# Substitutions in a nanobody against an Aeoliella Hpt domain protein

The target, an Hpt domain protein from Aeoliella: MSPQSVPATLRRSELGKLVDLFVSELPLRLSVIEQLVSANDRESLCRAAHQLKSSAGSYGFGDLCLYAGRVEALCRSSQTSQELLLEAVDELLDQAHRVAA

The starting nanobody, numbered sequentially along its chain: QVQLQESGGGLVQAGDSLRLSCTTSGSTFGIPPMGWFRQAPGEEREFGASIRRAGRTNYADSVKGRFTISRDNAKNTVYLQMNSLKAEDTAVYYCAAARYYRGPTVESFDYWGQGTQVTVSS

Computed backbone of the complex, before any changes:
Amino acid sequence: MSPQSVPATLRRSELGKLVDLFVSELPLRLSVIEQLVSANDRESLCRAAHQLKSSAGSYGFGDLCLYAGRVEALCRSSQTSQELLLEAVDELLDQAHRVAA
Amino acid sequence: QVQLQESGGGLVQAGDSLRLSCTTSGSTFGIPPMGWFRQAPGEEREFGASIRRAGRTNYADSVKGRFTISRDNAKNTVYLQMNSLKAEDTAVYYCAAARYYRGPTVESFDYWGQGTQVTVSS
């Protein structure tokens, strides 16, 4: 066990458990994102992307955070074409599945 | 791991349509990126079509406009609708899956079905 103090956050072993939980839940989150893009539910997709961005950033998955942030930003604009949004979602899903694998 | 089973092959006449199916199992979640490839006798295995998790599709020039790849997530199945079939389309058709999409090449796919024969007679 690491004796290191974690500043206002969790101990190293507890953070590792949260990271493991995040990775284990990714498949369900990605399935929801797939369903939301199929339904063209951009409001819900934006919320799901934001939540994924925040969690990925908190647990050190920087690339995943960037891809989720792009989906979030594109969902917010009514000018985003469906083609551009699908491209961004595919890139996010590919990056996320590399982590979950 | 991921297991793939093709169906729907057979003998048809030129000009006919045929729909191939590929059922997936063993995937942790949903249908992975999928492709259809084909191999004529004496030829190398050739890309036909692919579909990504969000639904983006890609087609080889030789089949564009005639073939359509689609998916039904509820059935864990990917389809290849082949219209206006020609004798040149005669081949064994393979479905393939990737853990993540890396392009339309044989090397980009990790799991393969056994193949289904499509024969188009004049």

Every structure and every effect on binding described here comes from computation, not experiment.

## 1. R53W

Is the starting binder, which has no reliable placement on the target, improved by R53W in CDR2?

It appears so: predicted binding improves greatly, and this variant becomes the parent, the best design so far, on which further substitutions are made. W53 lies against target L93, D94 and H97, hydrogen-bonding to D94 and, through its backbone, to D90. Its broad ring probably anchors the loop on this helix.

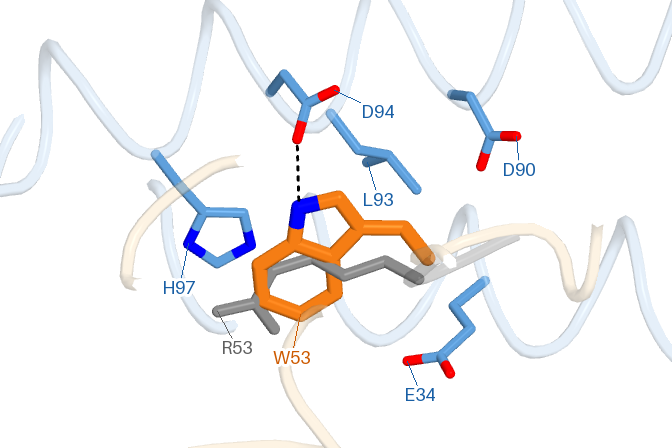
R53W with target E34, D90, L93, D94 and H97; the old side chain is gray, the new one orange and target residues blue. Throughout, dashed lines are the polar contacts of just the one model drawn; the text counts only contacts that most of the models share.

## 2. W53I

Does W53I, replacing the ring that meets target L93, D94 and H97, hurt binding?

Yes, predicted binding suffers. Isoleucine keeps the L93 contact and the backbone bond to target D90 but misses D94 and H97, while binder R52 loses its D90 salt bridge. Hydrophobicity without tryptophan's reach seems insufficient.

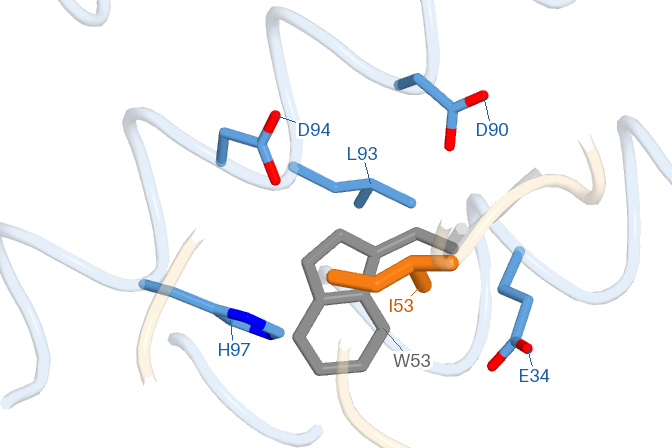
W53I with target E34, D90, L93, D94 and H97.

## 3. R52K

Binder R52 forms salt bridges with target D90 and D94. If R52K were built, would it beat the parent?

Probably not; it is predicted to fall short. Lysine still touches D90 but makes neither bridge, suggesting that positive charge alone is not what this position needs.

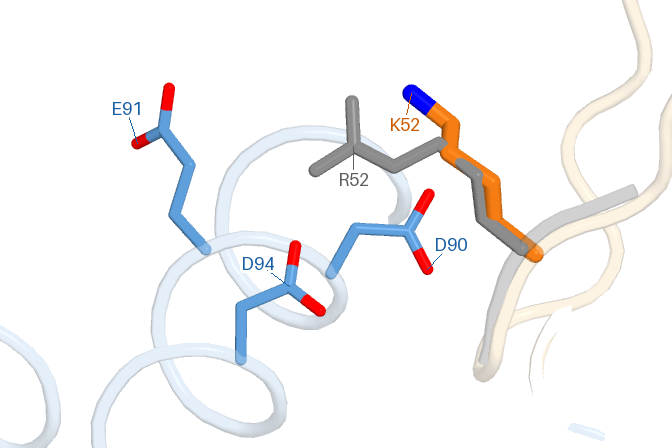
R52K with target D90, E91 and D94.

## 4. P32H/N58D/Y101E

Binder P32 and N58 make no lasting target contact, while Y101's backbone hydrogen-bonds to target D94. How does P32H/N58D/Y101E compare with the parent?

It is predicted to fare better and becomes the parent. H32 grazes target H97, D58 stays out of contact, and E101's backbone bonds to D94 and R98. The binder shifts, taking W53 off target D94 and onto E34, L86 and V89. That more hydrophobic seat may help, but no single substitution can be credited.

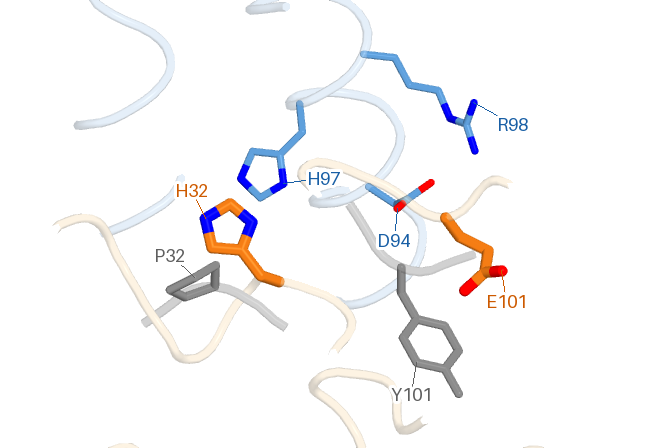
Y101E and P32H with target D94, H97 and R98.

## 5. W53K/R99M

Binder W53 rests against target E34, L86, V89, D90 and L93, and R99's backbone bonds to target H97. Is the binder improved by W53K/R99M?

It appears not; predicted binding worsens sharply, and no dependable complex emerges. Lysine probably suits the hydrophobic patch poorly, although R99M may contribute.

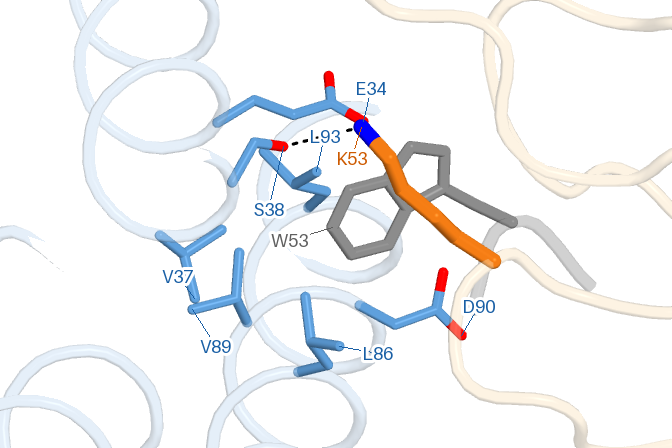
W53K with target E34, V37, L86, V89, D90 and L93.

## 6. I31E

In CDR1, binder I31 touches target L93 and H97. Does I31E hurt binding?

Yes, the predicted loss is large, and the binder's placement becomes uncertain. Burying a carboxylate against leucine, on an already acidic surface, is probably costly.

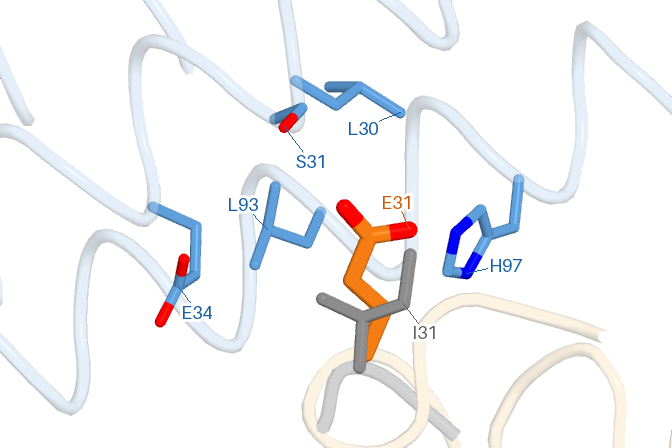
I31E laid onto the parent's pose, with target L30, S31, E34, L93 and H97.

## 7. R52L

Binder R52 now forms salt bridges with target D90 and E91. Assuming R52L were built, would it beat this parent?

Probably not; it is predicted to fall far short, with no settled binding position. Leucine cannot make those bridges, and this parent may have too little other support nearby to spare them.

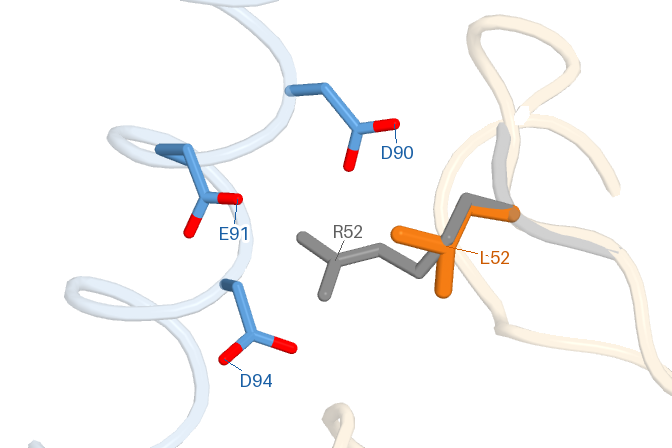
R52L laid onto the parent's pose, with target D90, E91 and D94.

## 8. R99S

In CDR3, binder R99 hydrogen-bonds to target H97 through its backbone. How does R99S fare beside the parent?

It fares worse in the prediction. Serine keeps that bond, and binder F29 and H32 gain contacts with target A100 and D90, respectively. The contacts do not explain the decline.

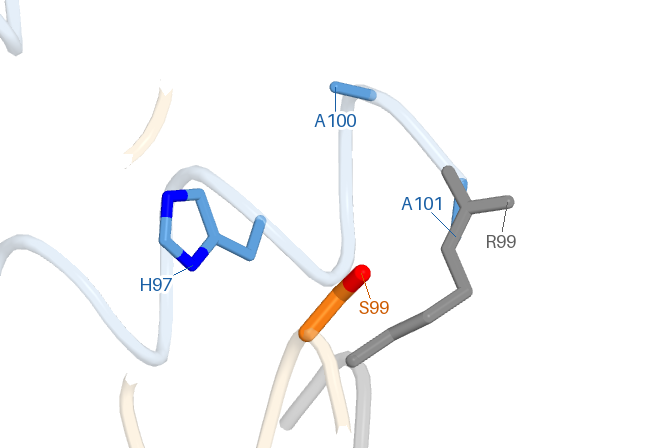
R99S with target H97, A100 and A101.

## 9. H32N/P33Y

Binder H32 only brushes target H97, and P33 has no consistent partner on the target. Is the binder improved by H32N/P33Y?

It appears not; modelled binding worsens. N32 settles against H97, while Y33 makes no lasting contact. Binder G55 and R56 gain backbone bonds to target D90, but R52 loses its bridge there and W53 loses packing against L86 and D90. Those losses may outweigh the gains.

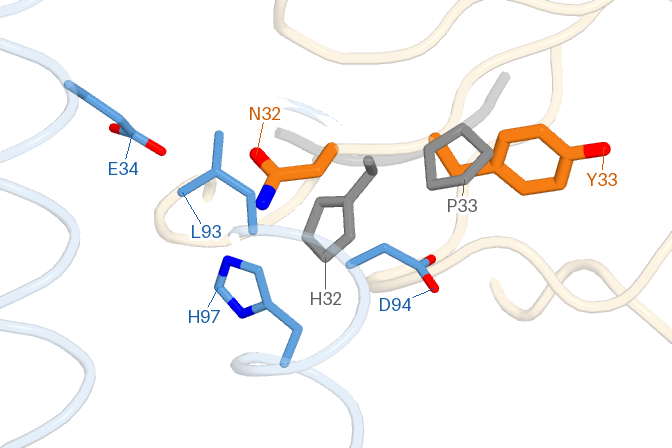
H32N and P33Y with target E34, L93, D94 and H97.

## 10. P33Y/S108G

Neither P33 nor S108 of the binder steadily touches the target. Does P33Y/S108G hurt binding?

No, it is predicted to help, and both substitutions carry forward. Neither new residue makes lasting contact, so the effect is probably indirect, perhaps through loop shape. Binder H32 gains packing against target D90 and L93, and G55 a backbone bond to D90. Binder R52 loses its D90 bridge, and W53 leaves target L86 and V89.

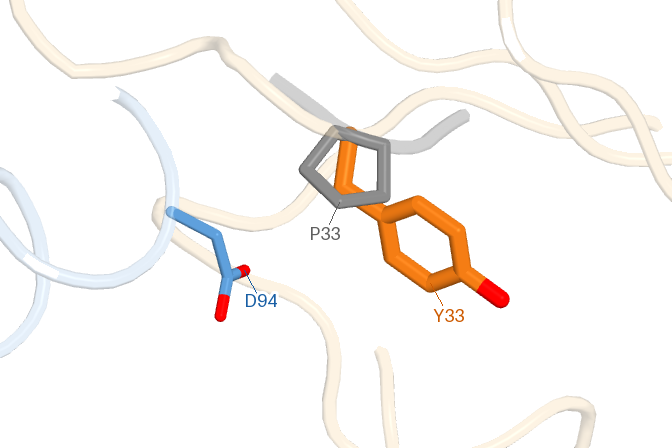
P33Y with target D94.

## 11. G30R/R52Q/G55N

Binder G30 grazes target H97, R52 touches D90 and D94 and bridges to E91, and G55's backbone bonds to D90. Would G30R/R52Q/G55N beat the parent?

Probably not; it is predicted to fall far short and cannot be placed reliably. Replacing glycines may strain the loops, and glutamine cannot form the salt bridge, but these effects cannot be separated.

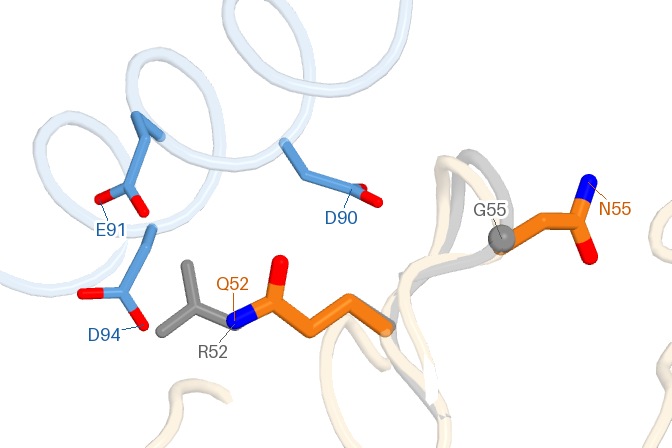
R52Q and G55N laid onto the parent's pose, with target D90, E91 and D94.

## 12. Y100R

Binder Y100 lies against target H97 and R98. How does Y100R compare with the parent?

Its predicted binding is far worse, with no trustworthy arrangement of the complex. The likely reason is that aromatic packing is lost while a positive charge arrives beside target R98.

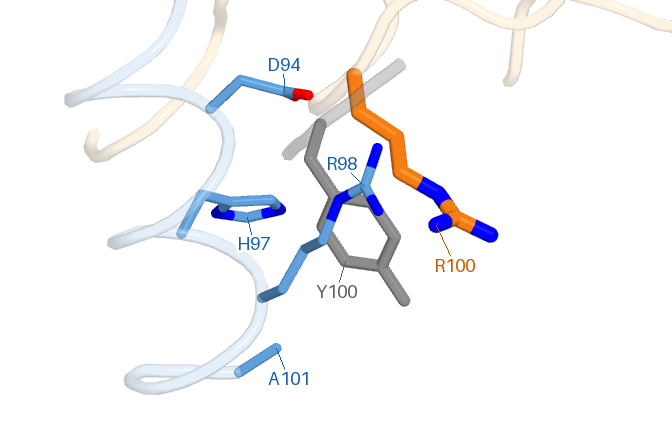
Y100R with target D94, H97, R98 and A101.

## 13. F29Y

Binder F29 contacts target P27 and H97. Is the binder improved by F29Y?

It appears not; predicted binding is essentially unchanged, so the parent keeps F29. Tyrosine holds P27 but loses H97, while binder E101 gains a salt bridge with target R98. Either ring seems adequate against the proline.

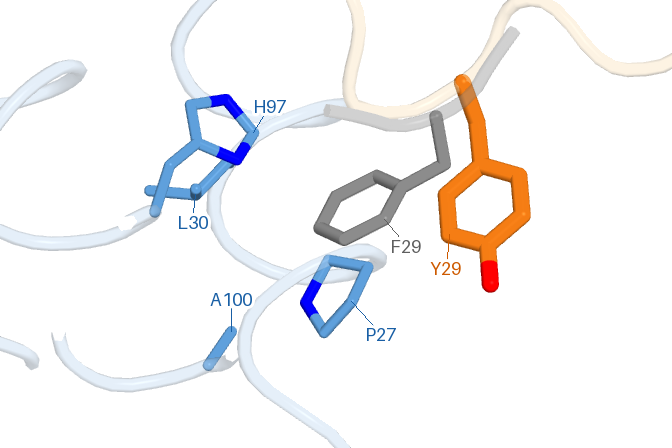
F29Y with target P27, L30, H97 and A100.

## 14. R52L

With P33Y/S108G in place, binder R52 touches target D90 and D94 and bridges only to E91. Does R52L hurt binding in this parent?

No, it helps in the prediction and is kept. Leucine rests against D90, and binder H32 gains a hydrogen bond to target D94, although binder E101 now sits near that like-charged residue. The substitution that did so poorly in step 7 may work because binder H32 and G55 now engage D90, making the arginine dispensable.

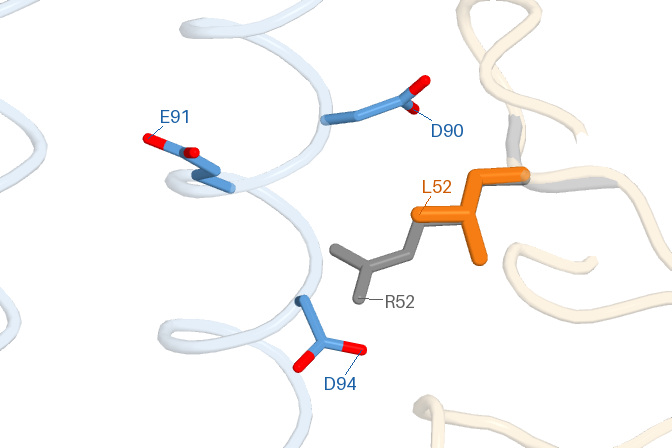
R52L with target D90, E91 and D94.

## 15. E101N

Binder E101 makes backbone bonds to target D94 and R98, with its negative charge close to D94. Assuming E101N were built, would it beat the parent?

Probably not; weaker binding is expected. Asparagine keeps the backbone bonds and removes the like-charge pairing, but binder H32 loses a hydrogen bond to D94. That bond may matter more than the repulsion.

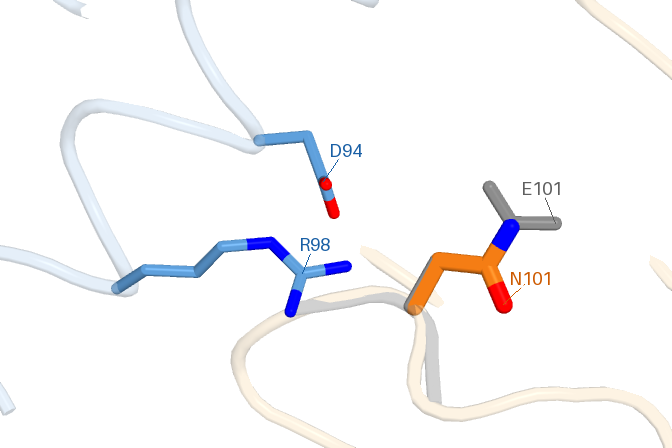
E101N with target D94 and R98.

## 16. G30K/H32S/Y100W

Binder G30 skims target E34; H32 contacts D90, L93, D94 and H97, hydrogen-bonding to D94; and Y100 leans on H97 and R98. How does G30K/H32S/Y100W fare?

It is predicted to fare far worse than the parent, with no convincing fit to the target. Serine is probably too short to replace histidine's contacts, but the added bulk at binder positions 30 and 100 could also be responsible.

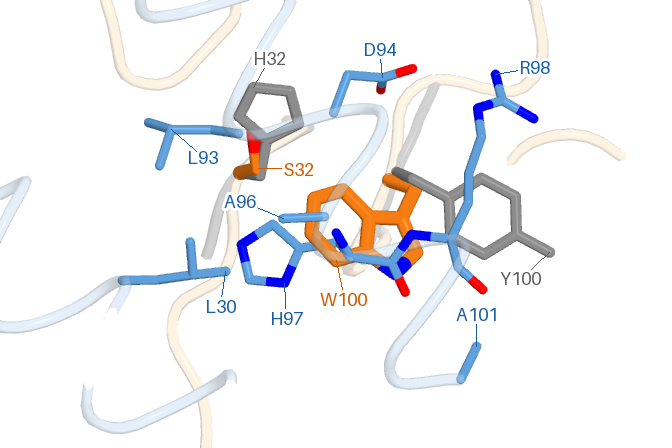
Y100W and H32S laid onto the parent's pose, with target L93, D94, H97 and R98.

## The resulting design

The best design comes from step 14. It carries P32H/P33Y/R52L/W53 in place of the starting residues, together with N58D/Y101E/S108G, and is predicted to bind far better than the start, with a confidently modelled interface.

Its sequence: QVQLQESGGGLVQAGDSLRLSCTTSGSTFGIHYMGWFRQAPGEEREFGASILWAGRTDYADSVKGRFTISRDNAKNTVYLQMNSLKAEDTAVYYCAAARYERGPTVEGFDYWGQGTQVTVSS

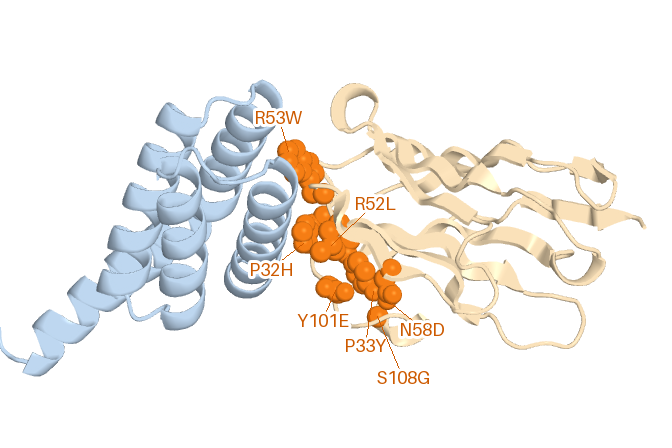
The whole final complex, with the target pale blue, the binder pale orange and side chains that differ from the start as orange spheres.

## What does this target want from a binder?

The predictions favor a binder that covers the target's helical face from L86 to R98, combining ring packing with backbone hydrogen bonds.

In CDR2, they favor tryptophan at 53, against target E34, V37 and L93, with the backbone of binder residues 53 to 56 bonding to target D90. Binder A54 fits against target L86 and V89. Position 52 depends on context: arginine is preferred while it bridges to D90, and leucine once P33Y/S108G is present.

In CDR1, they favor an aromatic ring at 29 against target P27, isoleucine over glutamate at 31, and histidine at 32 hydrogen-bonding to target D94. In CDR3, they favor arginine over serine at 99, tyrosine at 100 against target H97 and R98, and glutamate over asparagine at 101.

They disfavor shrinking binder W53 or putting charged residues in place of I31 and Y100. Although this target face is acidic, they give no support to simply adding positive charge.